Biochemist: The target is thioredoxin from Eubacteriales, with this sequence: MKYLTITTETFQDVLDKADKPVLIDFWASWCGPCRMLGPVVEELAEKHSDKVIVGKVNVDEEPELAAKFNVMTIPTLIVFKDGQVTNTSVGVKTEQEILDLL

The starting binder is: MTMLELYRELKDEMGKEFKEVMRMVHDVLEIAKEHEGGSRELIKEEAMERYGLSERAAEKIVDFVMENIEEFKQQQ

The two are predicted to dock like this:
């Protein structure tokens, strides 16, 4: 798999070591639309590993991390550049729509 | 007040899970959008009647939503 499973403990290190945008998919197993977005994000991680670091945060396992970034609906995609949020996207998106966030 | 502070308060005081907090915020935000210009009290009463929120939960959620309403509208 070409994406990272991000936890509260690993989050800052992932951002600190990133040399390109980090795209994080906030999801949960009970979320139907998250099942639609997941494969798109995973394929993007494989096809565009030279342009983006892709990670996933399970909000049931990491609720405080999700809350820290004001995730109030899922799926939510958040883009980080240089440790700062640059874009947020709510709902299911196409590959091109996600690439446009980078 | 941030979403993190809200979640911690509802968890610590009422045992709410994060998914429940997300649901309550979403529901109150929808009420607030329906009653643009409406008072906090009107929105609180509607949240209690429509979704069965306790008065304490409704107060906390409505305060949070109203404090952040412009930001939330831009996420649509």
């Amino acid at each position: 798999m070409k994406y990272l499973t991000i936890t509260t403990e690993t989050f800052q290190d992932v951002l600190d070591k990133a040399d390109k945008p980090v795209l994080i998919d906030f999801w949960a197993s009970w979320c139907g639309p998250c099942r639609m977005l997941g494969p798109v994000v995973e394929e993007l991680a494989e096809k565009h590993s030279d342009k983006v670091i892709v990670g996933k945060v399970n909000v049931d396992e990491e609720p405080e991390l999700a809350a820290k970034f004001n995730v109030m609906t899922i799926p939510t995609l958040i883009v980080f550049k240089d440790g700062q949020v640059t874009n947020t996207s709510v709902g299911v998106k196409t590959e091109q729509e996600i690439l446009d966030l980078l | 007040m941030t979403m993190l502070e809200l979640y911690r308060e509802l968890k610590d005081e009422m045992g709410k899970e994060f998914k429940e907090v997300m649901r309550m915020v979403h529901d109150v935000l929808e009420i607030a959008k329906e009653h643009e210009g409406g008072s906090r009290e009107l929105i609180k009463e509607e949240a209690m009647e429509r979704y069965g929120l306790s008065e304490r939960a409704a107060e906390k959620i409505v305060d949070f939503v109203m404090e952040n309403i412009e930001e939330f509208k831009q996420q649509q």

Structural biologist: The structures and binding effects discussed here are all computed, and only experiments could confirm them.

Biochemist: The first step changes the binder's Met3 to Leu and Val25 to Ile. What happens?

Structural biologist: The pair is predicted to bind better and becomes the baseline. In helix 1, Leu3 packs against target Ala67, Asn70 and Met72, as methionine did, but with a less flexible side chain. In helix 2, position 25 loses steady contact with target Met72, while binder Met22 trades target Trp30 for Thr73 and Ile74. Either change could be responsible.

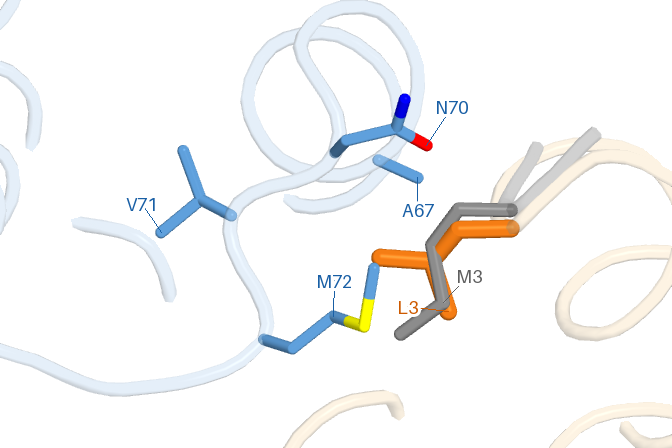
Met3 to Leu beside target Ala67, Asn70 and Met72, with the old side chain gray, the new one orange and target residues blue. Only one of the repeated predictions is pictured each time, with dashes for its possible hydrogen bonds; a bond that most other predictions lack is treated as absent in the text.

Biochemist: What about Leu3 to Ala, Leu4 to Tyr, Leu10 to Phe and Glu17 to Arg?

Structural biologist: Predicted affinity decreases sharply, and the binder has no reliable placement. Positions 10 and 17 had no steady target contact. Alanine may be too short to replace Leu3, and tyrosine too bulky where Leu4 lay against target Glu64 and Ala67.

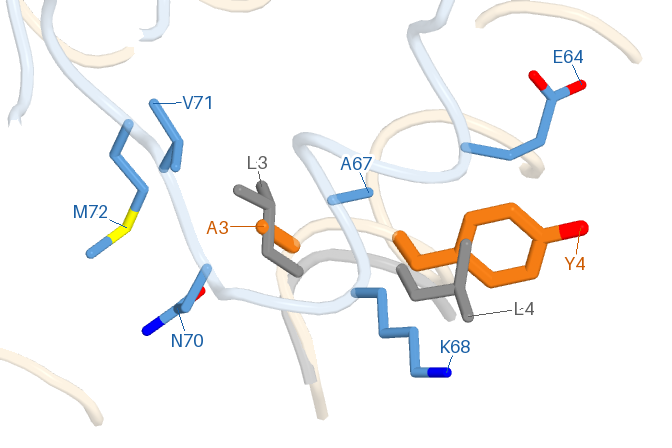
Leu3 to Ala and Leu4 to Tyr near target Glu64, Ala67 and Met72.

Biochemist: And Arg8 to Asn with Met22 to Ile?

Structural biologist: The calculation strongly disfavors them. Arg8 formed a salt bridge with target Glu64, which the short, neutral asparagine only grazes. Branched Ile22 keeps target Met72 but loses Thr73 and Ile74. Binder Tyr7 also leaves Glu64, and a new salt bridge to it from binder Lys11 apparently cannot compensate.

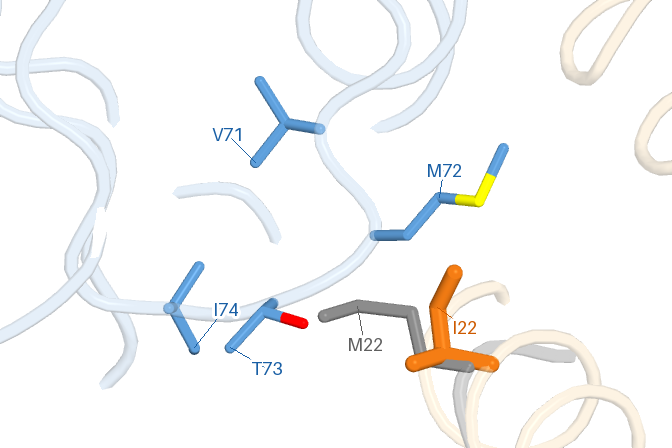
Met22 to Ile beside target Met72, Thr73 and Ile74.

Biochemist: How do Leu3 to Phe, Leu4 to Lys, Tyr7 to His and Lys19 to Arg fare?

Structural biologist: They are predicted to bind much worse, with no trustworthy structure of the complex. Tyr7 packed on target Pro63 and Glu64, and Lys19 on Trp30. A smaller ring at 7 and a charge at 4 may weaken helix 1's nonpolar face.

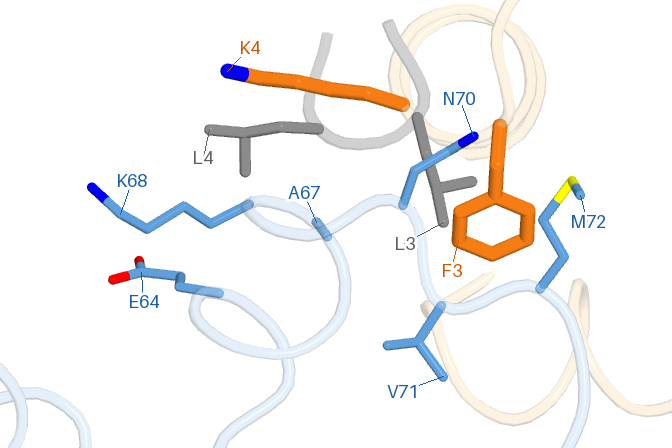
Leu3 to Phe and Leu4 to Lys near target Glu64, Ala67 and Met72.

Biochemist: In helix 4, what do Ile69 to Val and Glu71 to Gln do?

Structural biologist: Predicted binding is essentially unchanged, so the baseline stays. Position 69 has no steady target contact either way. Glu71 brushed target Met72, and Gln71 brushes Asn70 and Met72, so the charge seems to matter little.

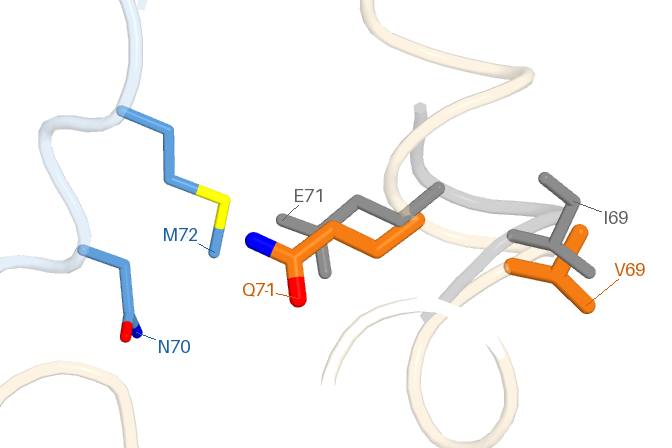
Glu71 to Gln and Ile69 to Val, with target Asn70 and Met72.

Biochemist: Suppose we take Phe18 to Met, Phe64 to Val and Gln75 to Ala.

Structural biologist: The predicted effect is strongly negative, and the docking becomes uncertain. Binder Phe64 touched target Met72, and Gln75 touched Val90. From helix 2, Phe18 covered target Val59, Pro63, Ala66 and Ala67, a nonpolar patch that may suit a broad ring better than a flexible methionine.

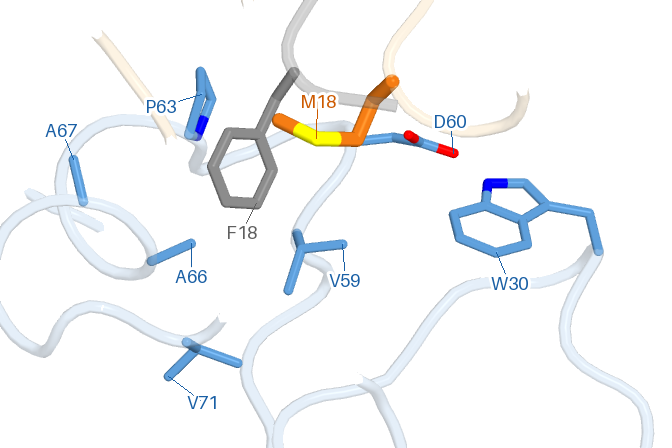
Phe18 to Met among target Val59, Pro63, Ala66 and Ala67.

Biochemist: Next come Leu3 to Asp, Arg8 to Lys, Phe72 to Trp and Gln75 to Tyr.

Structural biologist: These are predicted to impair binding severely, leaving no dependable pose. Aspartate puts a charge where leucine packed, and lysine may not reproduce arginine's salt bridge. Larger side chains at binder positions 72 and 75 could also crowd target Met72 and Val90.

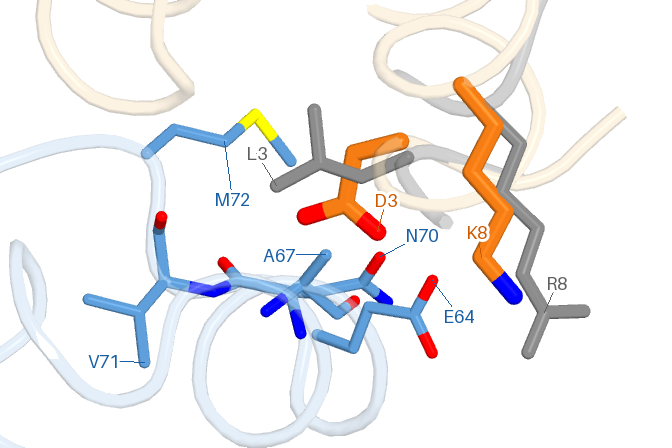
Leu3 to Asp and Arg8 to Lys, laid onto the baseline pose near target Glu64, Ala67 and Met72.

Biochemist: What of Leu3 to Phe, Leu4 to Phe and Glu71 to Ala?

Structural biologist: Again predicted affinity falls steeply, and the binder's position is unresolved. Binder Glu71 hardly met the target, so I suspect the rings. Both leucines rested on target Ala67, where greasy side chains probably also need the right shape.

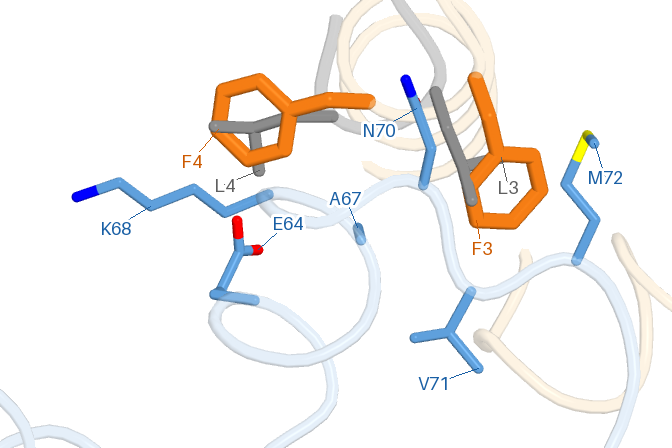
Leu3 to Phe and Leu4 to Phe around target Ala67.

Biochemist: And Glu34 to Tyr, Phe64 to Val and Gln75 to Ala?

Structural biologist: This variant is predicted to bind worse. Val64 still packs on target Met72, but Ala75 loses Val90, although binder Asn68 gains a hydrogen bond to target Asn70. Position 34, in helix 2, has no steady contact before or after. The complex holds together here, which points to Phe18 to Met as the likely disruption when it accompanied the same helix 4 changes.

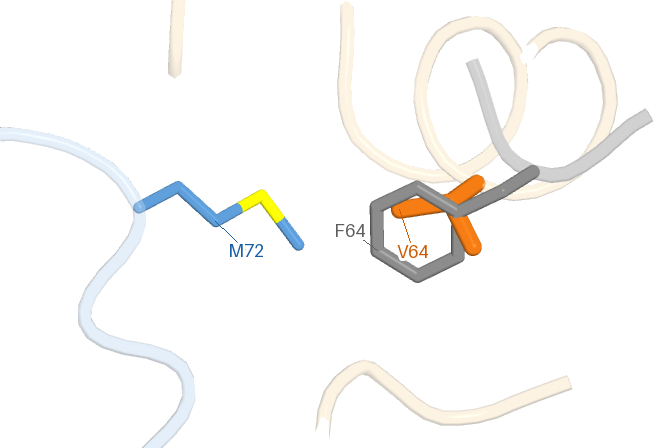
Phe64 to Val beside target Met72.

Biochemist: How about Tyr7 to Trp, Arg8 to Met and Phe64 to His?

Structural biologist: They are heavily disfavored by the calculation, which finds no convincing arrangement. Methionine cannot form a salt bridge with target Glu64, tryptophan may fit poorly against Pro63, and histidine offers Met72 a more polar partner.

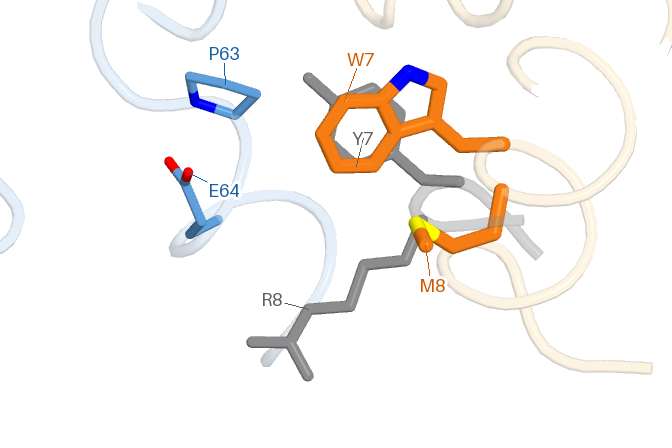
Tyr7 to Trp and Arg8 to Met by target Pro63 and Glu64.

Biochemist: What follows from Leu42 to Ala with Glu71 to Gln?

Structural biologist: The predicted effect is neutral, and the baseline stands. Position 42, in helix 3, makes no steady target contact, and position 71 loses its faint one. Binder Met22 shifts from target Thr73 and Ile74 back to Trp30 at no evident cost.

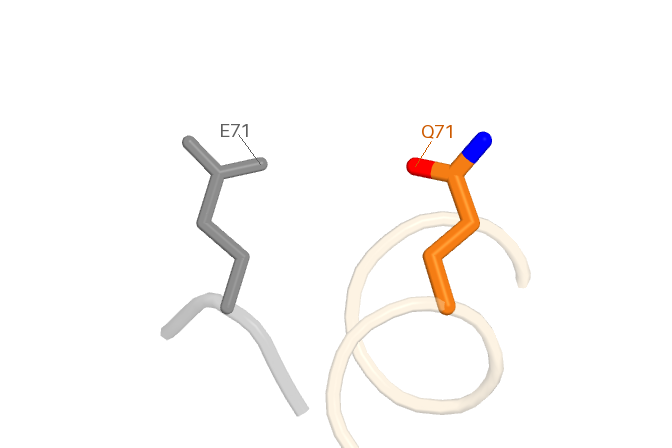
Glu71 to Gln, with the old binder laid onto the new pose and no target residue close enough to draw.

Biochemist: Then Leu3 to Ile, Leu4 to Lys and Arg8 to Lys?

Structural biologist: Predicted binding is far worse, without a credible pose. Isoleucine branches nearer the backbone than leucine, which may spoil packing on target Ala67. The lysines could in principle pair with target Glu64, but positive charge alone seems insufficient.

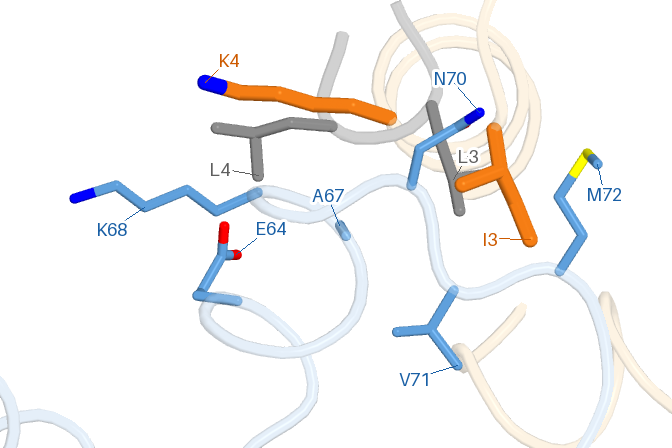
Leu3 to Ile and Leu4 to Lys near target Glu64, Ala67 and Met72.

Biochemist: What about Leu4 to Asp, Tyr7 to Phe and Phe64 to Met?

Structural biologist: The calculation strongly disfavors this set and cannot place it confidently. Asp4 would replace leucine's packing with a negative charge beside target Glu64. That seems harsher than losing Tyr7's hydroxyl or giving target Met72 another nonpolar partner, though the effects cannot be separated.

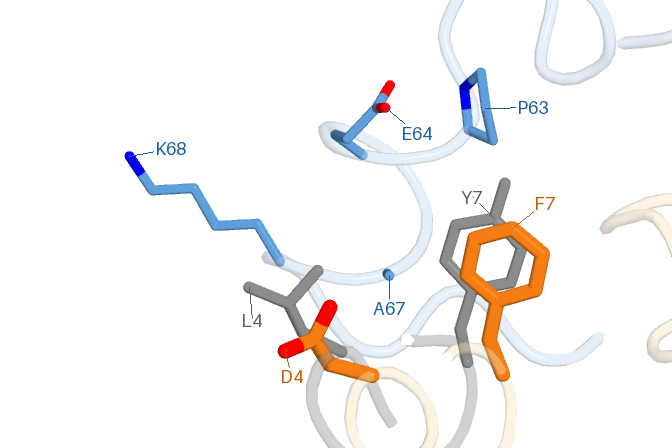
Leu4 to Asp and Tyr7 to Phe near target Pro63, Glu64 and Ala67.

Biochemist: And Phe64 to Val, Ile69 to Val, Phe72 to Leu and Gln75 to Ala?

Structural biologist: Predicted affinity increases, making this the new baseline. Binder Val64 and Leu72 keep packing on target Met72, and binder Asn68 joins them. Ala75 retains target Val90, while Val69 has no steady contact. Smaller side chains may let helix 4 settle more snugly. Val64 and Ala75 were disfavored alongside Tyr34, so their value seems to depend on the accompanying changes.

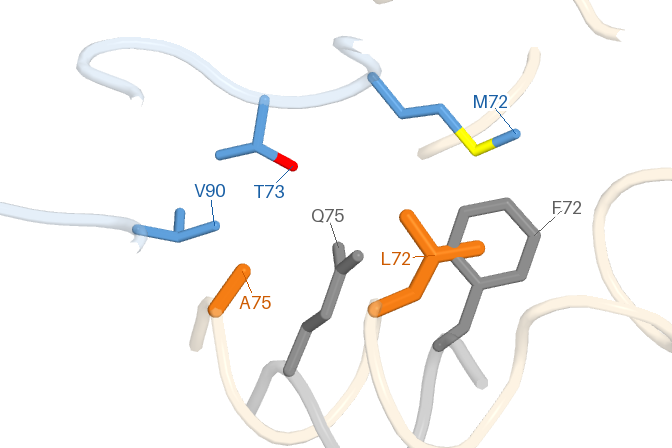
Gln75 to Ala and Phe72 to Leu by target Met72, Thr73 and Val90.

Biochemist: From there, what do Leu3 to Tyr, Phe18 to Leu and Met22 to Val do?

Structural biologist: They are predicted to impair binding greatly, and no clear pose emerges. Tyrosine adds bulk where Leu3 fitted against target Ala67 and Asn70 through Met72. Leucine may underfill Phe18's patch, and valine lacks the reach of Met22, which in this baseline spans target Trp30, Met72 and Ile74.

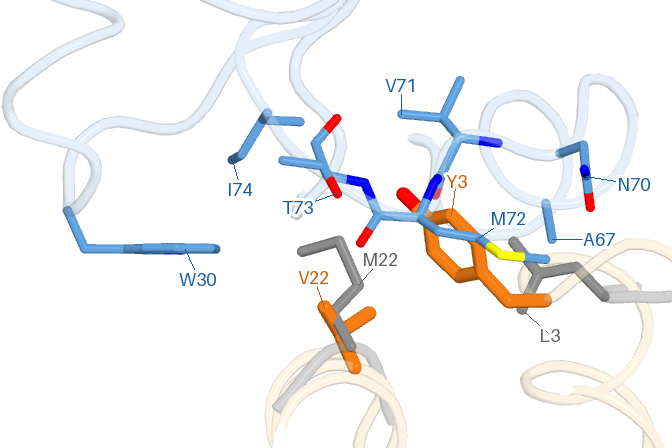
Leu3 to Tyr and Met22 to Val, laid onto the baseline pose near target Trp30, Ala67, Met72 and Ile74.

Biochemist: And Leu3 to Phe with Leu72 to Tyr?

Structural biologist: The predicted effect is negative. Phe3 keeps leucine's partners, so a ring can be accommodated there. Binder Tyr72, however, loses target Met72 and only skims Thr73, plausibly the greater cost.

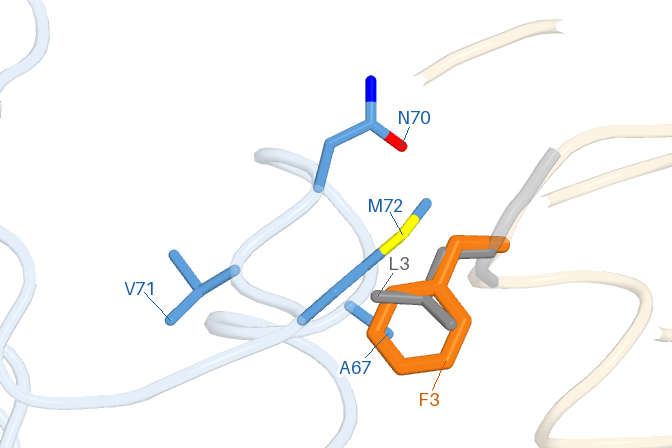
Leu3 to Phe against target Ala67, Asn70, Val71 and Met72.

Biochemist: How do Ile25 to Phe, Val64 to Thr, Glu71 to Gly and Leu72 to Lys compare?

Structural biologist: Predicted affinity drops a long way, and the binding mode is uncertain. Thr64 and Lys72 bring polarity where nonpolar side chains met target Met72. Ile25 and Glu71 only grazed the target, but phenylalanine could crowd the site and glycine loosen helix 4.

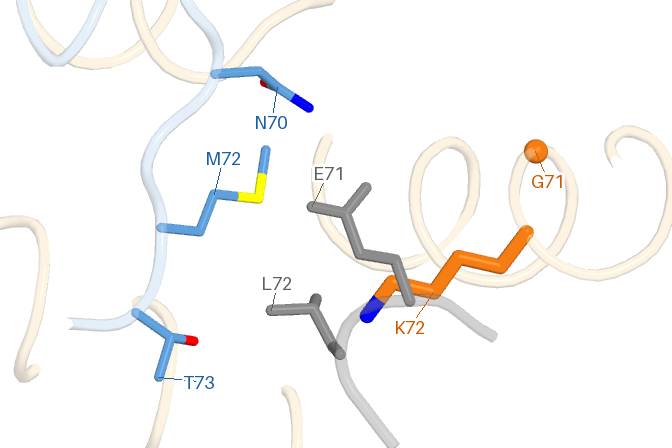
Leu72 to Lys and Glu71 to Gly, laid onto the baseline pose by target Asn70, Met72 and Thr73.

Biochemist: What about Asp63 to Glu, Glu71 to Gln and Gln74 to Ala?

Structural biologist: These are predicted to improve binding and are carried forward. Binder positions 63 and 74 have no steady target contact, and 71 still just brushes target Asn70, so contacts do not explain the gain. Glu63 and Ala74 may stabilize helix 4.

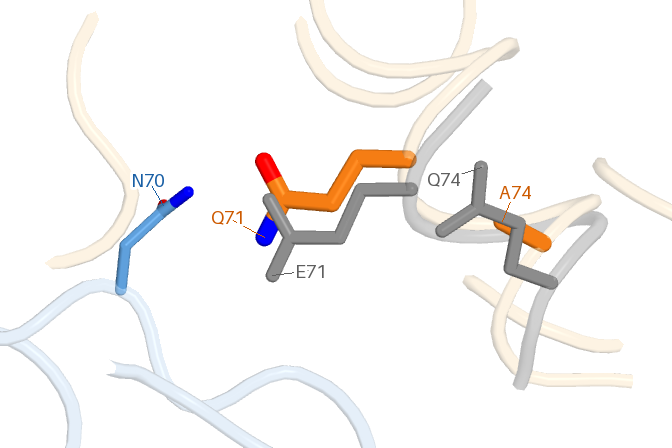
Glu71 to Gln and Gln74 to Ala, with target Asn70.

Biochemist: Which design is best overall?

Structural biologist: That one, with a confidently modelled interface and much better predicted binding than the start: MTLLELYRELKDEMGKEFKEVMRMIHDVLEIAKEHEGGSRELIKEEAMERYGLSERAAEKIVEVVMENVEQLKAAQ

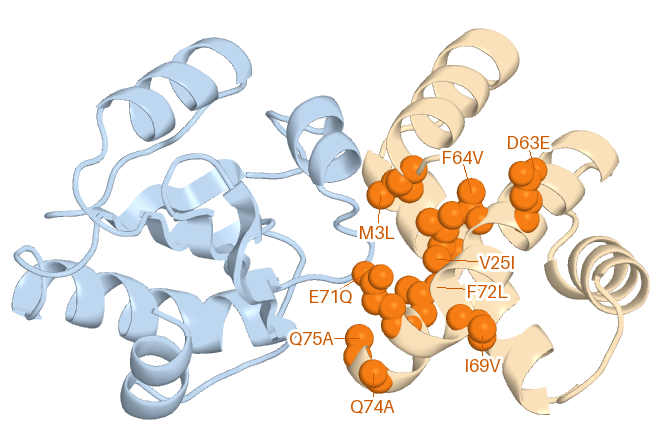
The final complex, with the target pale blue, the binder pale orange and side chains that differ from the start as orange spheres.

Biochemist: So what does this target want from a binder?

Structural biologist: The predictions favor nonpolar packing around target Met72, from leucines at binder positions 3 and 72, valine at 64 and a long methionine at 22. On the target's helix, they favor Leu4 against Ala67, Tyr7 against Pro63, Arg8 paired with Glu64, and Phe18's ring over the Val59 and Ala66 patch. Binder Lys19 rests on target Trp30, and a small Ala75 on Thr73 and Val90. Hydrogen bonds run from binder His26 to target Thr73 and the Met72 backbone, and from binder Asn68 to target Asn70.

The calculation disfavors variants that put charge or extra bulk at binder positions 3, 4 or 72, replace Arg8, or shrink 18 or 22. Since changes always came in groups, those individual preferences remain inferences.